# Minibinder swaps against an archaeal ATP-binding protein

Target sequence: MKIIFIRGLPGTGKTAVAEILKTKLPNSELISVDNFKLKSMSKGKDFKTAKNFAYNETLKKLYKFNLMKKDYCIVEELICEEEFLKKLYEFINKTNADHYWFRVMRKLKDLLEVESKRDRKIKNTVEDFNKLKEDTEALKIQGEYLIKNDDLDLTANKILNFLR

Starting 77-residue minibinder: MDLDIDESLYSEEELEVFREVREALRRGGDDEELVEKVREGFKEGRYSSRFREKFFEIAETDEELEDKFFEVAKDLA

Folding the sequences together gives this model.
Amino acid sequence: MKIIFIRGLPGTGKTAVAEILKTKLPNSELISVDNFKLKSMSKGKDFKTAKNFAYNETLKKLYKFNLMKKDYCIVEELICEEEFLKKLYEFINKTNADHYWFRVMRKLKDLLEVESKRDRKIKNTVEDFNKLKEDTEALKIQGEYLIKNDDLDLTANKILNFLR
Amino acid sequence: MDLDIDESLYSEEELEVFREVREALRRGGDDEELVEKVREGFKEGRYSSRFREKFFEIAETDEELEDKFFEVAKDLA
Repeated sequence: MKIIFIRGLPGTGKTAVAEILKTKLPNSELISVDNFKLKSMSKGKDFKTAKNFAYNETLKKLYKFNLMKKDYCIVEELICEEEFLKKLYEFINKTNADHYWFRVMRKLKDLLEVESKRDRKIKNTVEDFNKLKEDTEALKIQGEYLIKNDDLDLTANKILNFLR
Repeated sequence: MDLDIDESLYSEEELEVFREVREALRRGGDDEELVEKVREGFKEGRYSSRFREKFFEIAETDEELEDKFFEVAKDLA
């Protein structure tokens, strides 16, 4: 199984890119890690509990898809923490899976524009985006490829070219 | 559970597993003999791709059964 990791800040289009990849890759699955966090918090769980739930659910799906003989798994996450990274590499080493890391990026002004149009009570500020960017950059991932996401199809095609 | 299974798509071994999973779900989940039988079938590559997808669709309707088969997937990795 080949694992495609995609990370990026809110509004970078990482989810949309991941969805395009799923439509183009045969025998593939998509894991949206942040959806598990949101589901857990919607049930009244704190953020730490929601993260642990999301990481465990992601690993359960990875082991399942490996047993199912899936060819590709796309894992998209807002921020990857060192504890989660360690668990992901434990899976990779056990299964001998090929893996690729991508970070999709957009200019801050574009992120703020997307945020201003969101139907949410609480919106990310400039300070929130700067903090998220700082946290993302602090976690160094060897071999991570950085992509400016100015066009969803172009970004997806760049990723597909790495898989060849 | 009352899943619509087209029996013409599956082997007799696969159909027997579906019947045993249905019975385990009706009884409230845990069946150690079923778990070991399915473990050996996965380990030996006796299950089709179509069976593997349908099996997990069924097994994930029960949390205890899902947890047992997650441990199988982890052990066979």

The site on this archaeal ATP-binding protein is mostly helical. Target Tyr63, Leu67 and Met68 offer a hydrophobic surface, accompanied by charged Glu57, Lys60, Lys61, Lys64, Lys70 and Lys94. All structures here, and the effect of every swap, are computed rather than measured.

## Round 1: phenylalanine 56 to tyrosine, lysine 74 to tryptophan, alanine 77 to tryptophan

The modelled interaction gets much weaker, so the starting design remains the current lead. Binder Phe56, in helix 3, rests against target Lys64, Leu67 and Met68, while binder Lys74 and Ala77, at the chain's end, meet target Tyr63 and Lys94. The variant cannot be placed reliably. Added bulk may crowd the interface, but no single swap can be blamed.

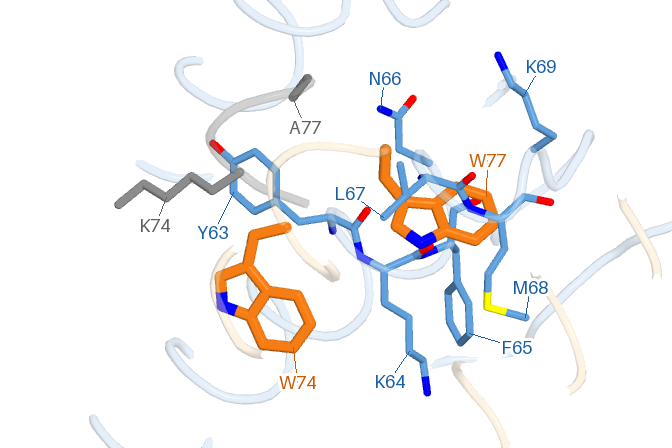
Lys74 to Trp and Ala77 to Trp, overlaid on the earlier pose, with old side chains gray, new ones orange and target Tyr63 through Lys69 blue. Throughout, dashed lines are the polar contacts of just the one model drawn; some don't hold up in repeat predictions, and the text doesn't count them.

## Round 2: glutamate 66 to asparagine, phenylalanine 70 to aspartate

This helix 4 pair is predicted to be beneficial and is kept. Binder Glu66 has no steady partner, whereas Asn66 hydrogen-bonds to target Lys64. Binder Phe70 lies against target Lys60 and Tyr63; its replacement leaves the tyrosine and forms a salt bridge with target Lys64. These polar links plausibly outweigh a lost bridge between binder Asp67 and target Lys60.

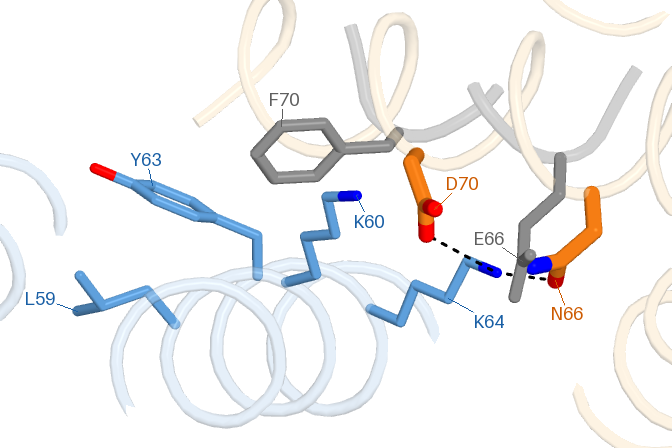
Glu66 to Asn and Phe70 to Asp beside target Lys60, Tyr63 and Lys64.

## Round 3: arginine 52 to methionine, alanine 59 to serine, lysine 74 to tyrosine

The modelled interaction gets stronger, and all three swaps carry forward. In helix 3, binder Arg52 hydrogen-bonds to the backbone of target Met68. Methionine instead nestles against target Leu67 and Met68, while binder Ser49 takes over that bond. Binder position 74 keeps target Tyr63 and trades a backbone hydrogen bond to target Lys94 for packing. Binder position 59 has no steady contact. Shedding two positive charges may suit this lysine-rich surface.

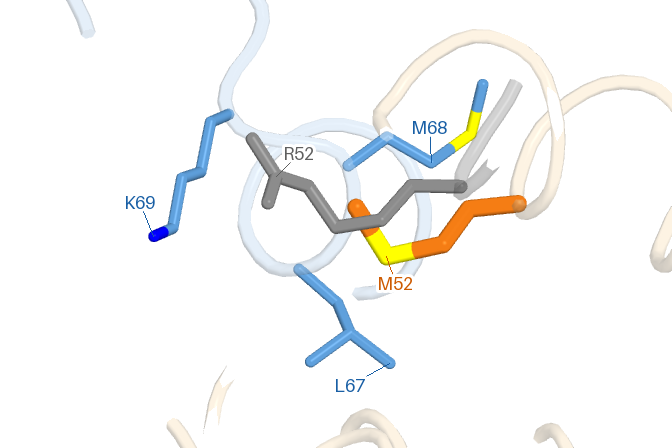
Arg52 to Met beside target Leu67, Met68 and Lys69.

## Round 4: arginine 22 to glutamine, tyrosine 74 to glutamate

The predicted effect is neutral, and the current lead stands. Binder position 22, in helix 1, is outside the interface. Binder Glu74 still touches target Tyr63 and restores the backbone hydrogen bond to target Lys94, while binder Glu60 gains a bridge to target Lys61. An aromatic ring seems dispensable at position 74.

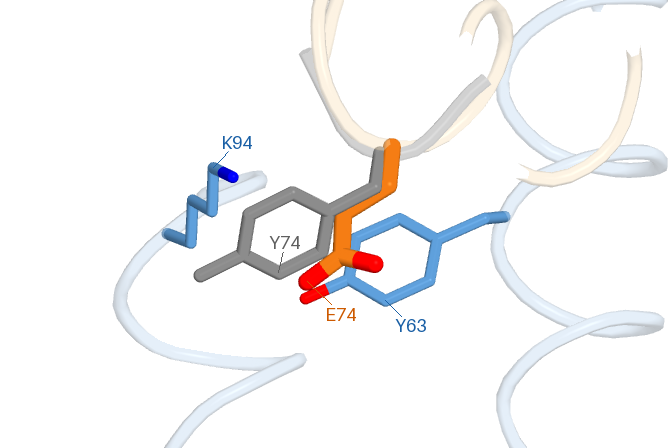
Tyr74 to Glu beside target Tyr63 and Lys94.

## Round 5: phenylalanine 42 to asparagine, glutamate 53 to threonine, glutamate 60 to arginine

Predicted to be severely damaging, this set is dropped. In the current lead, Phe42 of helix 2 covers target Leu67, and the helix 3 acids Glu53 and Glu60 pair with target Lys70 and Lys64, respectively. The variant has no dependable bound arrangement. Losing a hydrophobic contact and both acids, one replaced by a positive charge, is a likely cause.

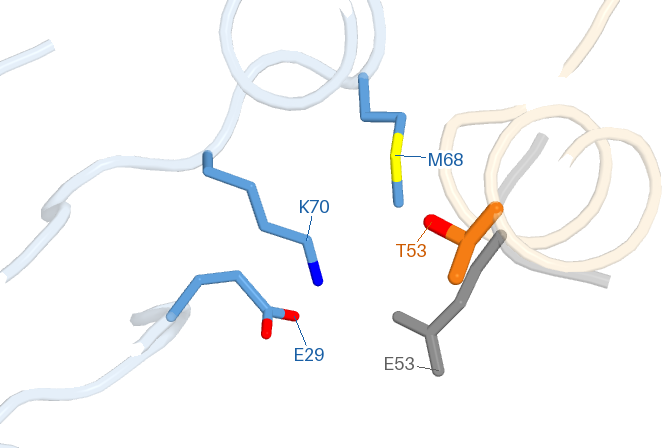
Glu53 to Thr, overlaid on the earlier pose, near target Glu29, Met68 and Lys70.

## Round 6: phenylalanine 18 to leucine, glutamate 33 to glycine

The pair is predicted to be tolerated, without gain, and is not kept. Neither binder position, in helices 1 and 2, steadily touches the target before or after. Elsewhere, binder Ala73 gains contact with target Leu67, and binder Ser49 loses its hydrogen bond.

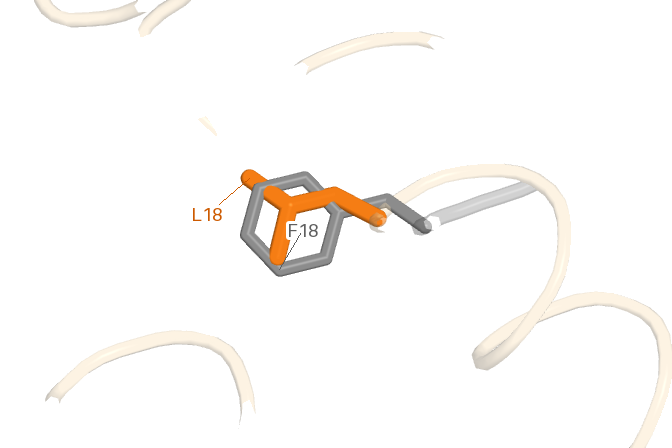
Phe18 to Leu, with no target residue close enough to draw.

## Round 7: glutamate 60 to phenylalanine, phenylalanine 69 to valine

The modelled interaction becomes far weaker, leaving the current lead in place. Binder Glu60 forms a salt bridge with target Lys64, which binder Phe69 only grazes from helix 4. The variant's placement is uncertain. Losing the charge pair may matter, though valine could also unsettle the helix.

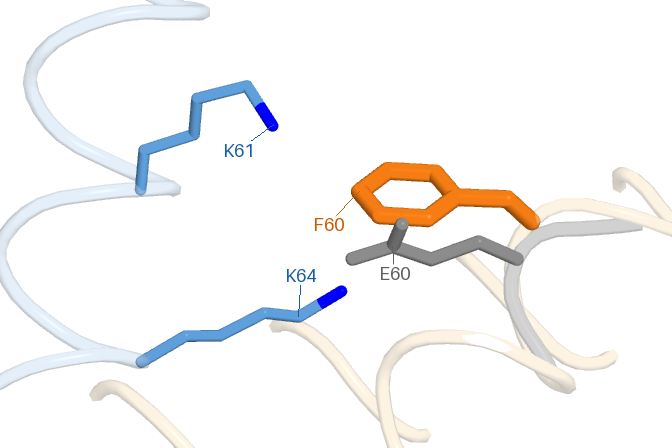
Glu60 to Phe, overlaid on the earlier pose, near target Lys61 and Lys64.

## Round 8: glutamate 60 to aspartate, threonine 61 to alanine, aspartate 70 to alanine

Together these are predicted to be advantageous, and the variant becomes the current lead. The binder's shorter Asp60 keeps the bridge to target Lys64, and binder position 61 stays out of contact. Binder Ala70 gives up the aspartate's bridges to target Lys60 and Lys64 but still leans on the former. Meanwhile, binder Asn66 adds a hydrogen bond to target Glu57 and a backbone one to target Lys64. A small, helix-friendly alanine may let helix 4 settle more favorably.

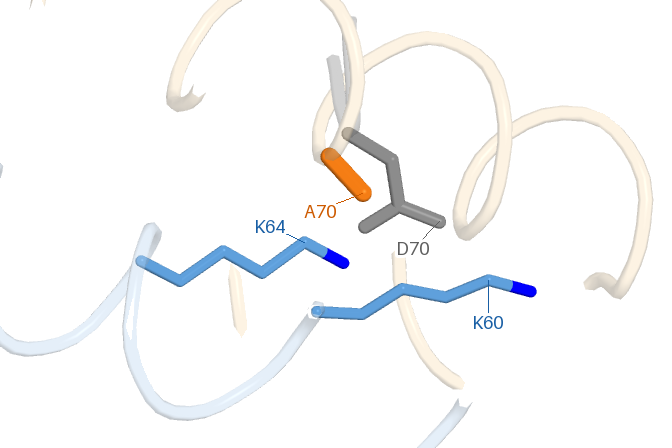
Asp70 to Ala beside target Lys60 and Lys64.

## Round 9: glutamate 63 to aspartate, asparagine 66 to histidine, phenylalanine 69 to tyrosine

The modelled interaction is essentially unchanged, so these helix 4 swaps are set aside. Binder His66 preserves the asparagine's hydrogen bonds and also touches target Lys60. Shortening binder Glu63 removes a bridge to target Lys43, and either ring at binder position 69 merely brushes target Lys64.

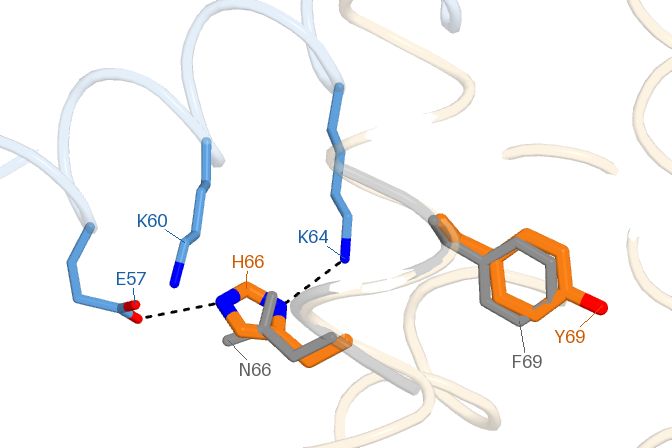
Asn66 to His and Phe69 to Tyr near target Glu57, Lys60 and Lys64.

## Round 10: glutamate 53 to lysine, phenylalanine 56 to tyrosine, aspartate 60 to asparagine

This helix 3 trio is predicted to be strongly deleterious and is discarded. It reverses the charge facing target Lys70, neutralizes the partner of target Lys64, and adds a hydroxyl to the ring lying on target Lys64 and Met68. Any of these could hurt, and no trustworthy complex emerges to distinguish them.

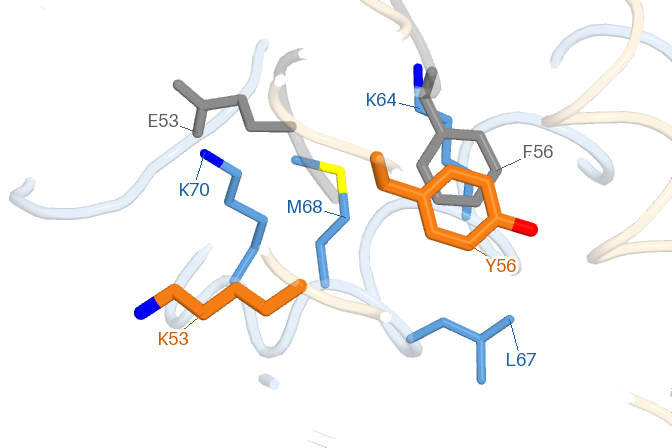
Glu53 to Lys and Phe56 to Tyr near target Lys64, Leu67, Met68 and Lys70.

## Round 11: serine 49 to tyrosine, aspartate 67 to tyrosine, alanine 73 to leucine

The modelled interaction weakens sharply, and nothing is kept. Binder position 49, idle in the current lead, now reaches target Met68 and Lys70 from helix 3. However, the bridges from binder Glu53 to target Lys70 and from binder Asp67 to target Lys60 disappear. Binder Leu73 touches target Tyr63, Lys64 and Leu67, as alanine does. The added bulk apparently cannot repay the lost charge pairs.

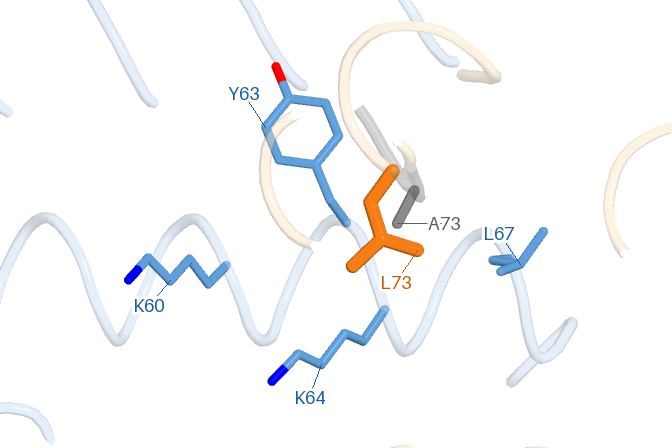
Ala73 to Leu among target Lys60, Tyr63, Lys64 and Leu67.

## Round 12: arginine 27 to glutamate, glutamate 71 to glutamine

The pair is predicted to be beneficial and joins the current lead. Neither binder position, in helices 1 and 4, has a steady target partner before or after, so the contacts do not explain the gain.

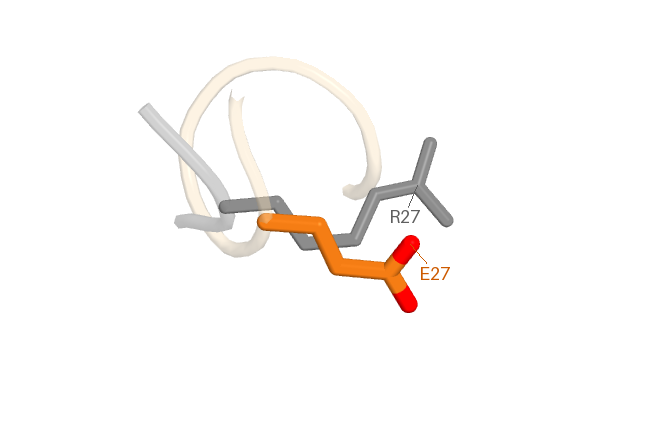
Arg27 to Glu, with no target residue near enough to show.

## Round 13: glutamate 53 to arginine, glutamate 63 to aspartate, asparagine 66 to glycine

A much weaker modelled interaction rules this set out. Binder Arg53 touches target Lys69, abandoning the glutamate's hold on target Met68 and Lys70. Binder Gly66 loses the hydrogen bonds to target Glu57 and Lys64 and may loosen helix 4, where binder Leu76 leaves target Leu67. Neither acid at binder position 63 makes steady contact here.

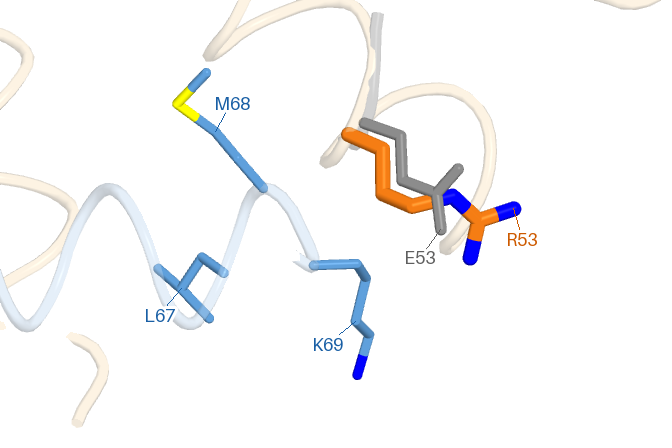
Glu53 to Arg, with the old binder overlaid on the new pose, near target Leu67, Met68 and Lys69.

## Round 14: phenylalanine 56 to isoleucine, alanine 77 to asparagine

The combination is predicted to be highly damaging, and the current lead holds. Binder Ile56 retains the ring's partners, target Lys64 and Met68. The binder's terminal Asn77 exchanges target Lys94 for Thr95 and hydrogen-bonds to target Asn66 and the backbone of target Tyr63. Binder Asp60 also gains a bridge to target Lys61. These contacts leave the loss unexplained.

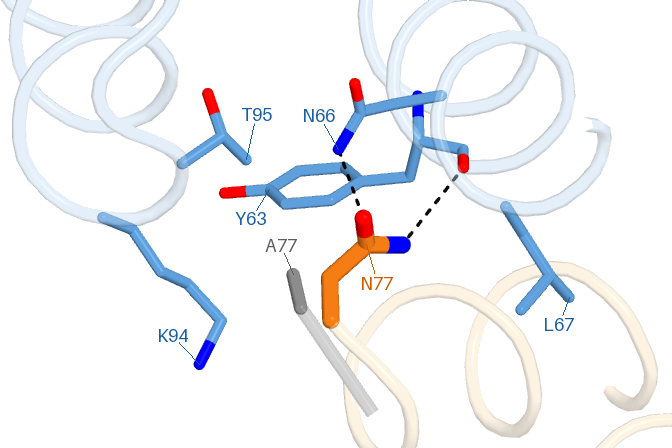
Ala77 to Asn near target Tyr63, Asn66, Lys94 and Thr95.

## Round 15: phenylalanine 42 to leucine, phenylalanine 56 to aspartate, alanine 73 to tyrosine

The modelled interaction gets far weaker, and the swaps are dropped. Binder Leu42 still meets target Leu67, and binder Tyr73 extends to target Lys60. Binder Asp56 leaves target Met68 and bridges to target Lys60 and Lys64, while binder Asp60 and Asn66 lose their bonds to the latter. The new acid may displace that lysine's established partners.

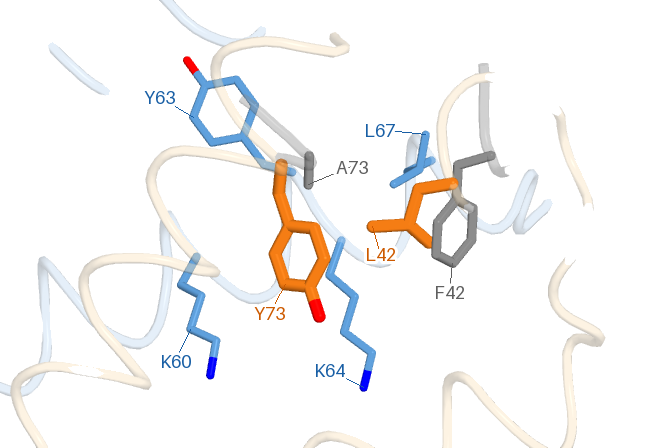
Phe42 to Leu and Ala73 to Tyr near target Lys60, Tyr63, Lys64 and Leu67.

## What this target wants

The best design carries the swaps of rounds 2, 3, 8 and 12, with alanine superseding aspartate at position 70. Its interface is confidently predicted, and its modelled interaction is far stronger than at the start.

Final sequence: MDLDIDESLYSEEELEVFREVREALREGGDDEELVEKVREGFKEGRYSSRFMEKFFEISDADEELNDKFAQVAYDLA

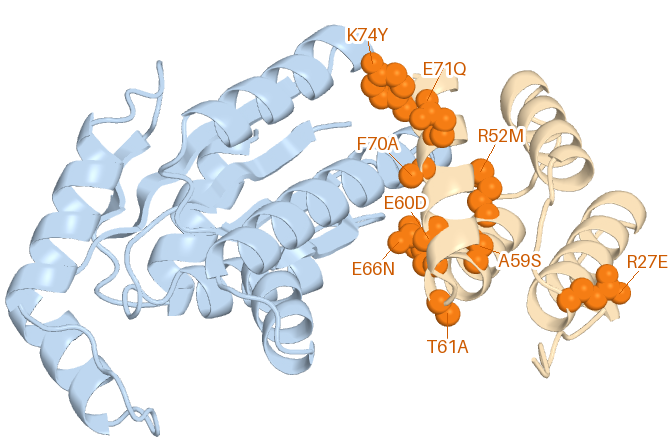
The final complex, with the target pale blue, the binder pale orange and side chains that differ from the start as orange spheres.

The predictions favor hydrophobic cover over target Tyr63, Leu67 and Met68, supplied by binder Phe42, Met52, Phe56, Ala73 and Leu76. Around it, they favor acids at binder positions 53, 60 and 67, facing target Lys70, Lys64 and Lys60, respectively. Binder position 66 suits asparagine or histidine, which hydrogen-bond to target Glu57 and Lys64. Alanine suffices at binder positions 70 and 77, and 74 accepts tyrosine or glutamate.

The predictions disfavor removing the binder's acids at 53 or 60, replacing Phe42 or Phe56, and enlarging Ala73 or Ala77, even when new contacts appear. Every swap here comes with others, so each of these preferences remains an inference.